# Fitting a minibinder to an archaeal tRNA methyltransferase

The target is tRNA (pseudouridine(54)-N(1))-methyltransferase from Archaea, and its site poses a problem of mixed chemistry. A tyrosine and several aliphatic side chains lie among arginines, a lysine and polar groups, so a binder must cover nonpolar surface without stranding charges away from water. All structures and binding outcomes here are computed, not measured.

Target sequence: MANRNFVIIGHRAHTVADWKLDDLCGGAGRLDVLVRCVTTALWKSHGIRRDTNIWLILNGPPNPPVTVHFNGEKIRYLNPDERSTAALVRNGLIKFKNETEPMETSPGITMERIGLDKVLKKMPNPVLFSENGEDVMNDANTFVLGDDKDPTEEEMEILNDLPKISLGKESLLSSACITLIHHHLDSA

Starting binder, 85 residues: SEELRKLIEEGEERALSYVKSKGGKYYPTVKESLEIAKEYLSEEEFLFYLDVFLEVVESDPGNPLSNISKGTAELANIADSAKND

Helix 3 of the binder lays F48, Y49, V52 and V56 against the target, while its E44 and E55 form salt bridges with target K95 and R90. Binder L41, in a loop, joins Y49 and the helix 4 residues I78, S81 and A82 around target Y77. The binder's last residue, D85, pairs with target R76.

Each design is made from, and compared with, the best one so far, called the reference.

## Design 1: I78R and D85Q

Together, I78R and D85Q are predicted to be highly unfavorable for binding. In the reference, I78 rests against target Y77 and D85 pairs with target R76, but the variant has no reliable bound structure. Either the charge placed in a nonpolar contact or the removal of the acid could be responsible.

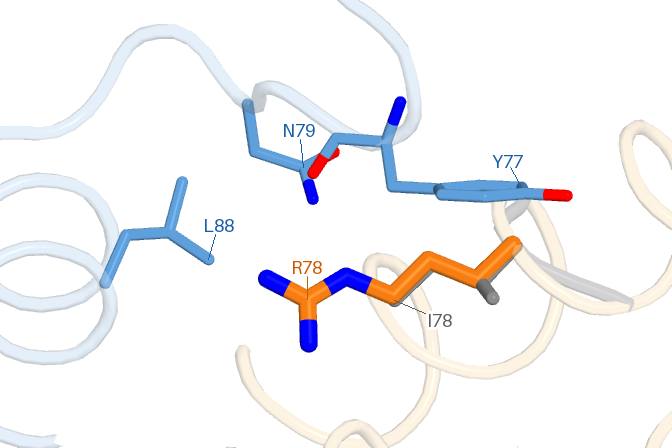
I78R overlaid on the reference pose, with the old side chain gray, the new one orange, and target Y77, N79 and L88 blue. These views use one predicted model apiece and draw its polar contacts as dashes; the discussion ignores those that don't recur across predictions.

## Design 2: K70R and A82F

The pair under evaluation is K70R and A82F, and the result is modelled as a far looser binder. In helix 4, K70 only grazes target D81, whereas A82 sits against target Y77. The variant cannot be placed with confidence. A phenyl ring may be too bulky there, though this pair cannot separate the two effects.

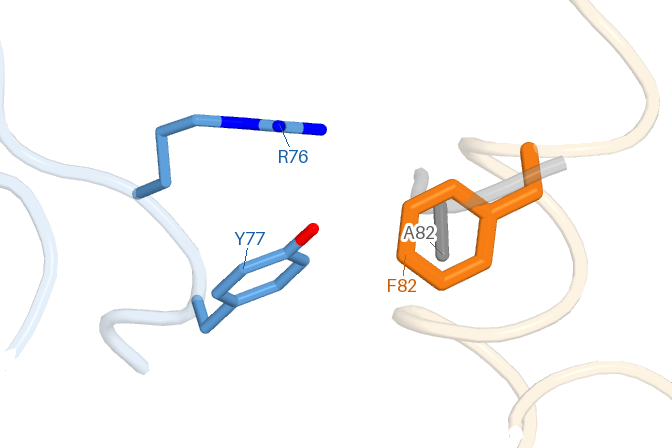
A82F overlaid on the reference pose, beside target R76 and Y77.

## Design 3: S81E

Here is what S81E does to this binder: it greatly raises predicted affinity. Serine already touches target Y77 and makes a backbone hydrogen bond to target R76. Glutamate keeps both, and adds packing and a salt bridge with R76, plus a hydrogen bond to the backbone of Y77. Its reach and negative charge appear well matched to this target loop. This design becomes the reference.

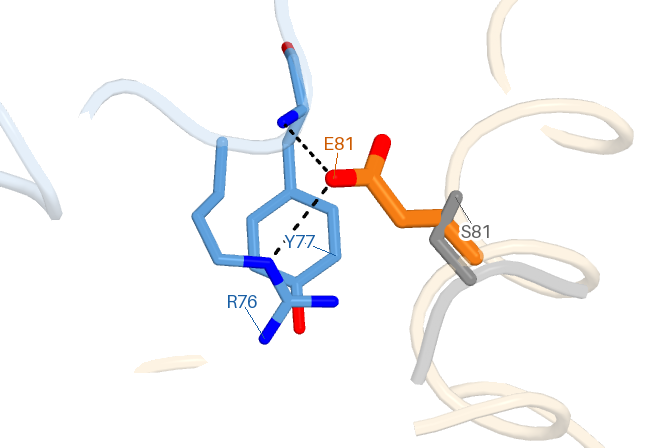
S81E with target R76 and Y77.

## Design 4: E44D and E45M

For E44D with E45M, the call is that predicted binding is sharply down. In helix 3, E44 pairs with target K95 and E45 just brushes target P107. No dependable pose emerges for the variant. The shorter aspartate might fail to reach the lysine, but the methionine may also contribute.

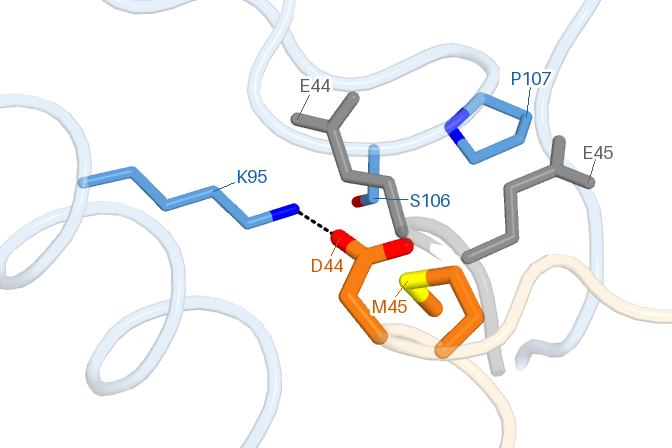
E44D and E45M with target K95, S106 and P107.

## Design 5: E74F

E74F is computed to be unfavorable for binding. Binder E74, in helix 4, lies against target N79 and near the like charge of target D81. Phenylalanine removes that repulsion, keeps the N79 contact and adds one with target S84, so the contacts do not explain the decline.

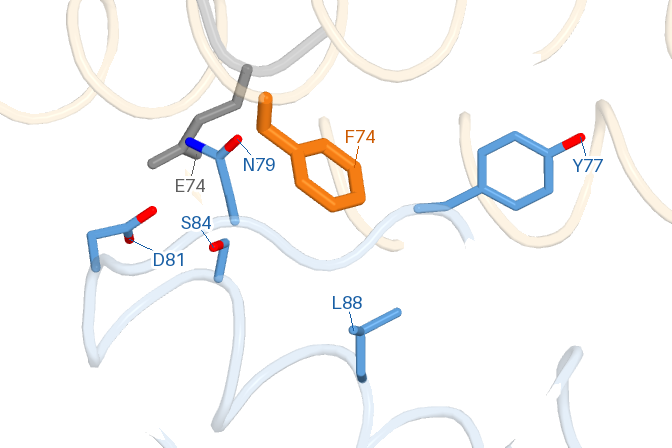
E74F with target N79, D81 and S84.

## Design 6: D51N and E55D

This design tests D51N with E55D, and it is predicted to bind more tightly than the reference. Binder position 51 skims target N91 before and after. One turn along helix 3, D55 keeps the salt bridge to target R90 and the hydrogen bond to N91, and newly touches target L21. Binder F48 also gains target G92. The shorter acid may let the helix settle more snugly, although neither mutation is tested alone. Both join S81E in the new reference.

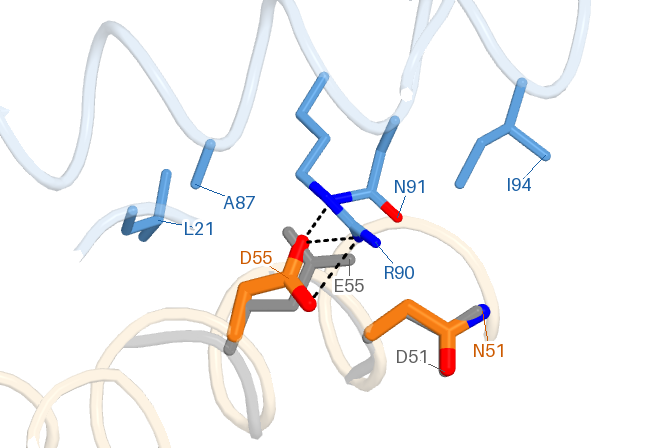
D51N and E55D with target L21, R90 and N91.

## Design 7: A82F

On its own, A82F greatly lowers predicted affinity. Alanine fits against target Y77, while the larger phenylalanine hardly meets it. Binder L41, F48 and Y49 also lose their respective contacts with target Y77, K95 and L88. The ring probably finds no room and displaces the binder, which could also account for design 2.

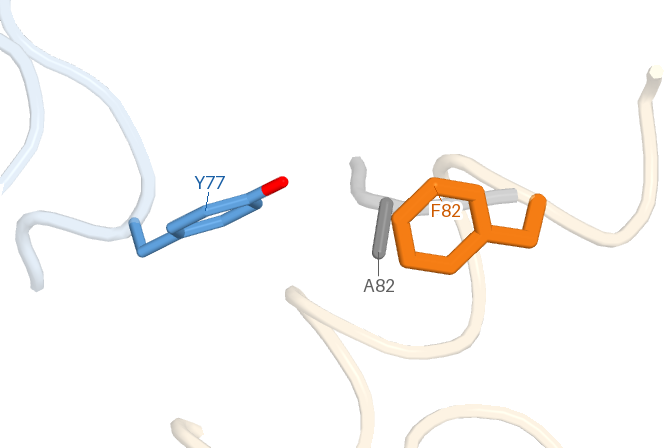
A82F beside target Y77, with the reference binder overlaid on the new pose.

## Design 8: L41M

The call for L41M is that modelled binding is about flat. Methionine takes over leucine's contact with target Y77, suggesting that another flexible nonpolar side chain can serve in this binder loop. Binder Y49 loses target L88 with no evident net cost. The reference keeps leucine.

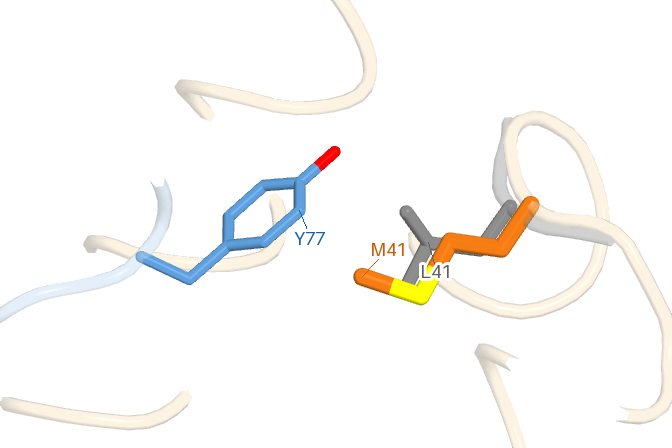
L41M with target Y77.

## Design 9: V56E and D85L

V56E with D85L is strongly unfavorable for predicted binding. In the reference, V56 covers target S84 and D85 pairs with target R76; the variant's placement is uncertain. Burying a new carboxylate could be costly, as could replacing the arginine's partner with leucine.

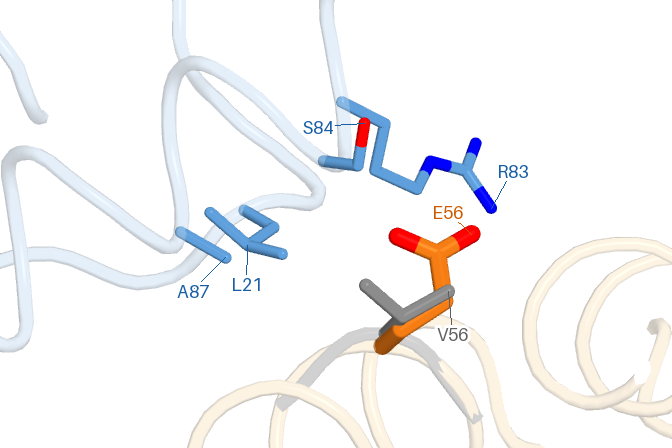
V56E overlaid on the reference pose, near target L21, R83, S84 and A87.

## Design 10: Y49H and I78V

Y49H and I78V are evaluated together, and the expected result is a looser binder. Both smaller side chains still touch target Y77, but H49 no longer reaches target L88. Binder L41, F48 and D55 lose target Y77, K95 and L21, respectively. Reduced volume at either position may loosen the wider fit.

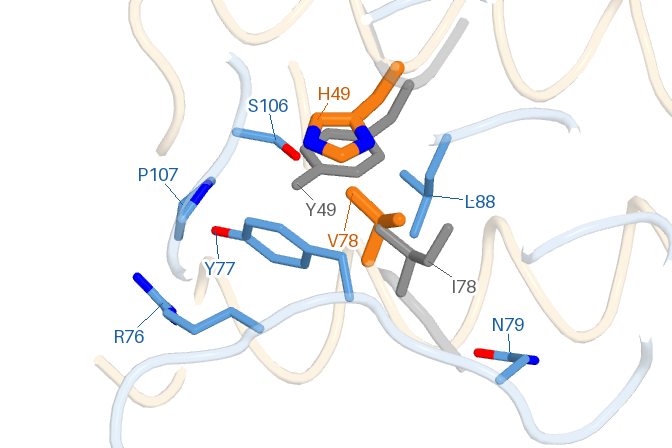
Y49H and I78V with target Y77, N79 and L88.

## Design 11: V56F and I78V

Combining V56F with I78V lowers computed affinity. F56 retains target S84 and adds packing and a backbone hydrogen bond with target R83. V78 stays on target Y77, while binder Y49 loses target L88. Added contacts therefore need not mean a better design. I78V is shared with design 10, which makes it a suspect without isolating it.

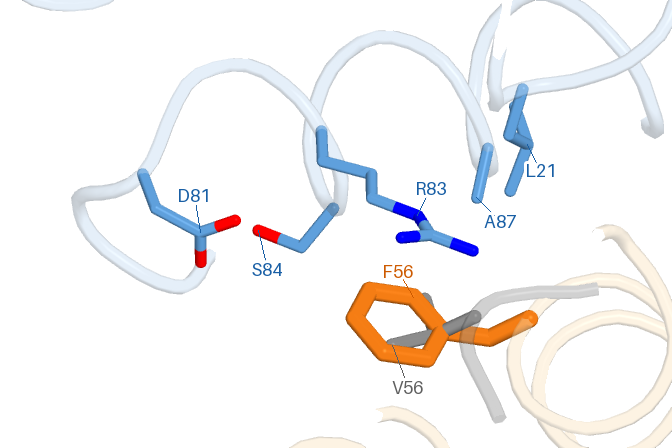
V56F with target L21, R83, S84 and A87.

## Design 12: F48Y and A82E

With F48Y and A82E, predicted binding is far down. In the reference, F48 spans target N91, G92, K95 and S106, and A82 abuts target Y77. The variant yields no trustworthy pose. A larger, charged residue at 82 is a plausible cause given design 7, but the added hydroxyl at 48 cannot be cleared.

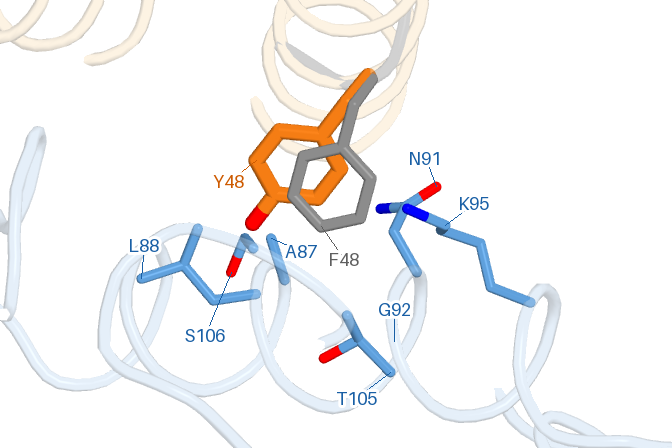
F48Y overlaid on the reference pose, among target N91, G92, K95 and S106.

## Design 13: Y49R and E81D

Y49R with E81D is modelled as very unfavorable for binding. R49 keeps target Y77 but gives up target L88. Aspartate at binder position 81 touches only Y77, losing glutamate's salt bridge to target R76 and both hydrogen bonds. Binder N77 also loses its hydrogen bond to target N79, and binder A82 leaves Y77. New contacts from binder E45 to target P107 and from F48 to L88 do not compensate. The acid's length seems to matter, though the arginine may share the blame.

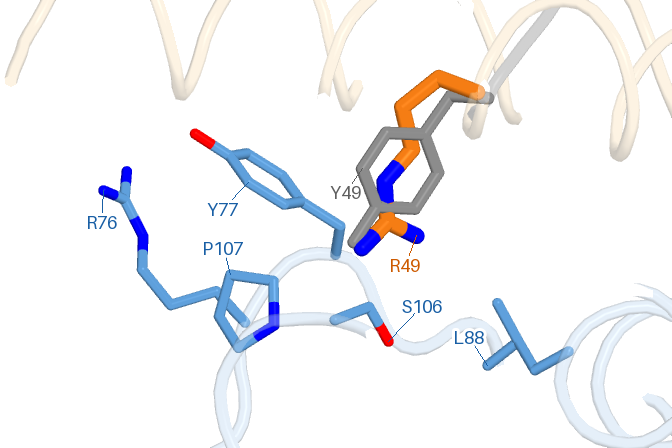
Y49R with target R76, Y77, L88 and P107.

## Design 14: L41R and I78E

Here L41R and I78E are under test, and they give a far looser binder in the prediction. Both original side chains press hydrocarbon against target Y77, and no convincing complex forms once they are charged. Either charge may be too costly to take out of water beside the ring.

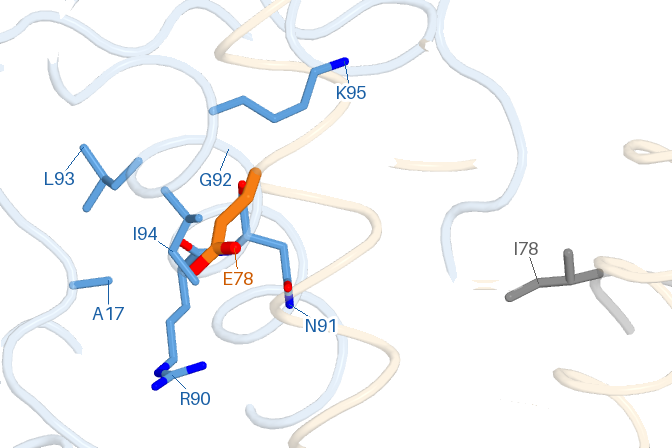
I78E overlaid on the reference pose, with target R90, N91, G92 and K95.

## Design 15: I78M

I78M leaves predicted affinity essentially unchanged. Methionine meets target Y77 as isoleucine does, although binder N77 loses its hydrogen bond to target N79. A nonpolar side chain of similar volume appears sufficient here. The reference keeps isoleucine.

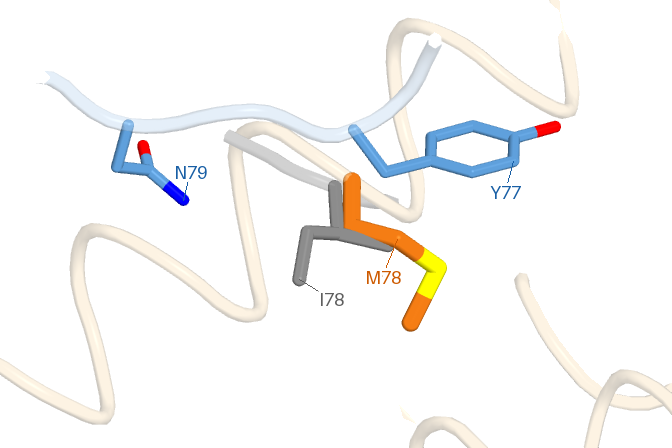
I78M with target Y77 and N79.

## Design 16: L41Q

The call for L41Q is that computed binding is steeply down. Leucine lies against target Y77, whereas the glutamine variant has no reliable pose. Glutamine is close in size to the tolerated methionine, so its polarity is the likely problem.

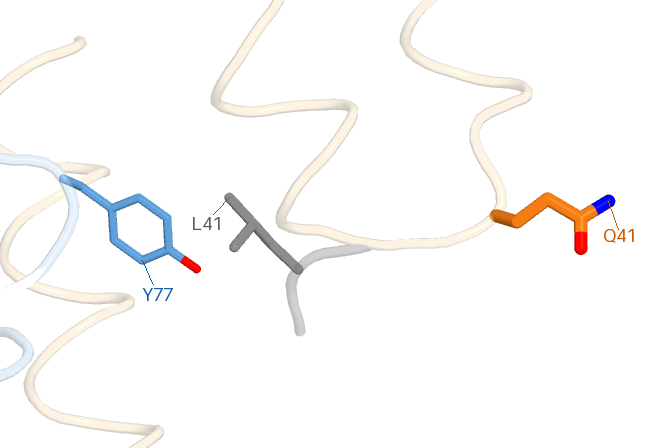
L41Q overlaid on the reference pose, beside target Y77.

## Design 17: A82D

A82D is expected to be highly unfavorable for binding. The methyl group that touches target Y77 gives way to a larger, charged side chain, and the binder can no longer be confidently positioned. Taken with A82F, this suggests a tight space suited to a small nonpolar residue.

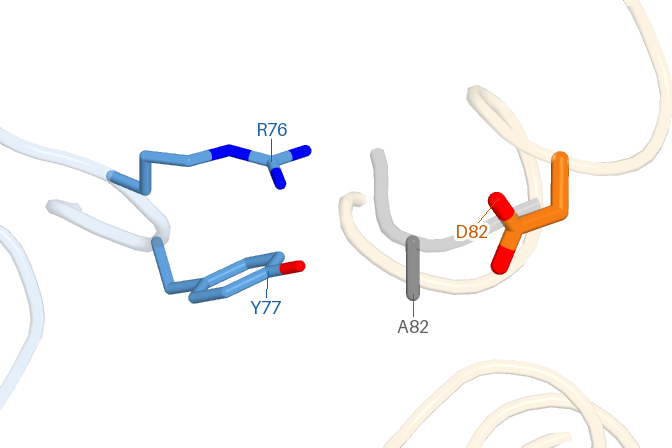
A82D overlaid on the reference pose, beside target R76 and Y77.

## Design 18: Y49F and N51S

Evaluating Y49F with N51S gives a binder predicted to be looser than the reference. F49 keeps target Y77 and L88 and adds target P107, while S51, like asparagine, only grazes target N91. The tyrosine hydroxyl or the asparagine amide may matter, but the contacts offer no explanation.

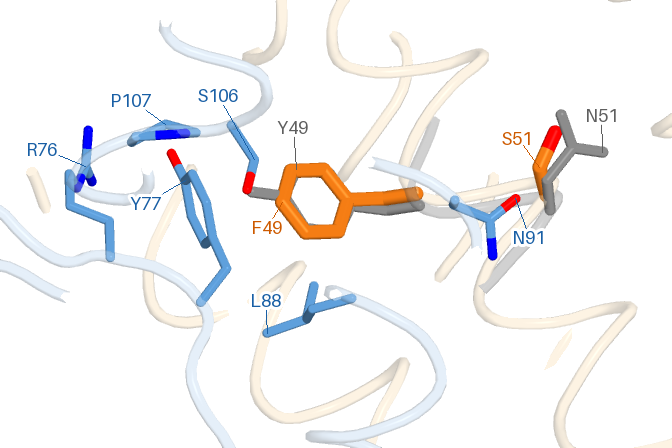
Y49F and N51S with target Y77, L88, N91 and P107.

## What this target wants from a binder

The best design overall is design 6, which carries D51N, E55D and S81E. It is predicted to bind far better than the start, and its interface is modelled with confidence.

Final sequence: SEELRKLIEEGEERALSYVKSKGGKYYPTVKESLEIAKEYLSEEEFLFYLNVFLDVVESDPGNPLSNISKGTAELANIADEAKND

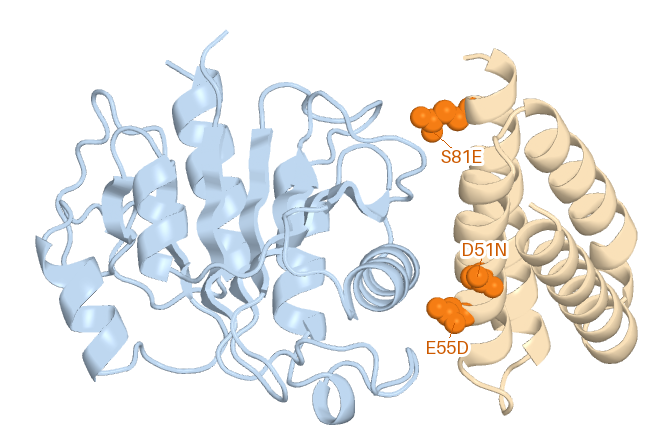
The final complex, with the target pale blue, the binder pale orange, and the side chains changed by D51N, E55D and S81E as orange spheres.

The predictions favor a close, largely nonpolar collar around target Y77: leucine or methionine at binder position 41, isoleucine or methionine at 78, alanine at 82, and tyrosine retained at 49. Along helix 3, F48, V52 and V56 supply further packing.

They favor acids facing the target's arginines. Glutamate at binder position 81 gives the clearest gain and joins D85 at target R76, while aspartate at 55, tested together with asparagine at 51, pairs with target R90.

They disfavor a polar residue at binder position 41, bulk or charge at 82, and phenylalanine at 74. Charge at 78 and loss of the acid at 85 also look best avoided, though that evidence comes only from paired mutations.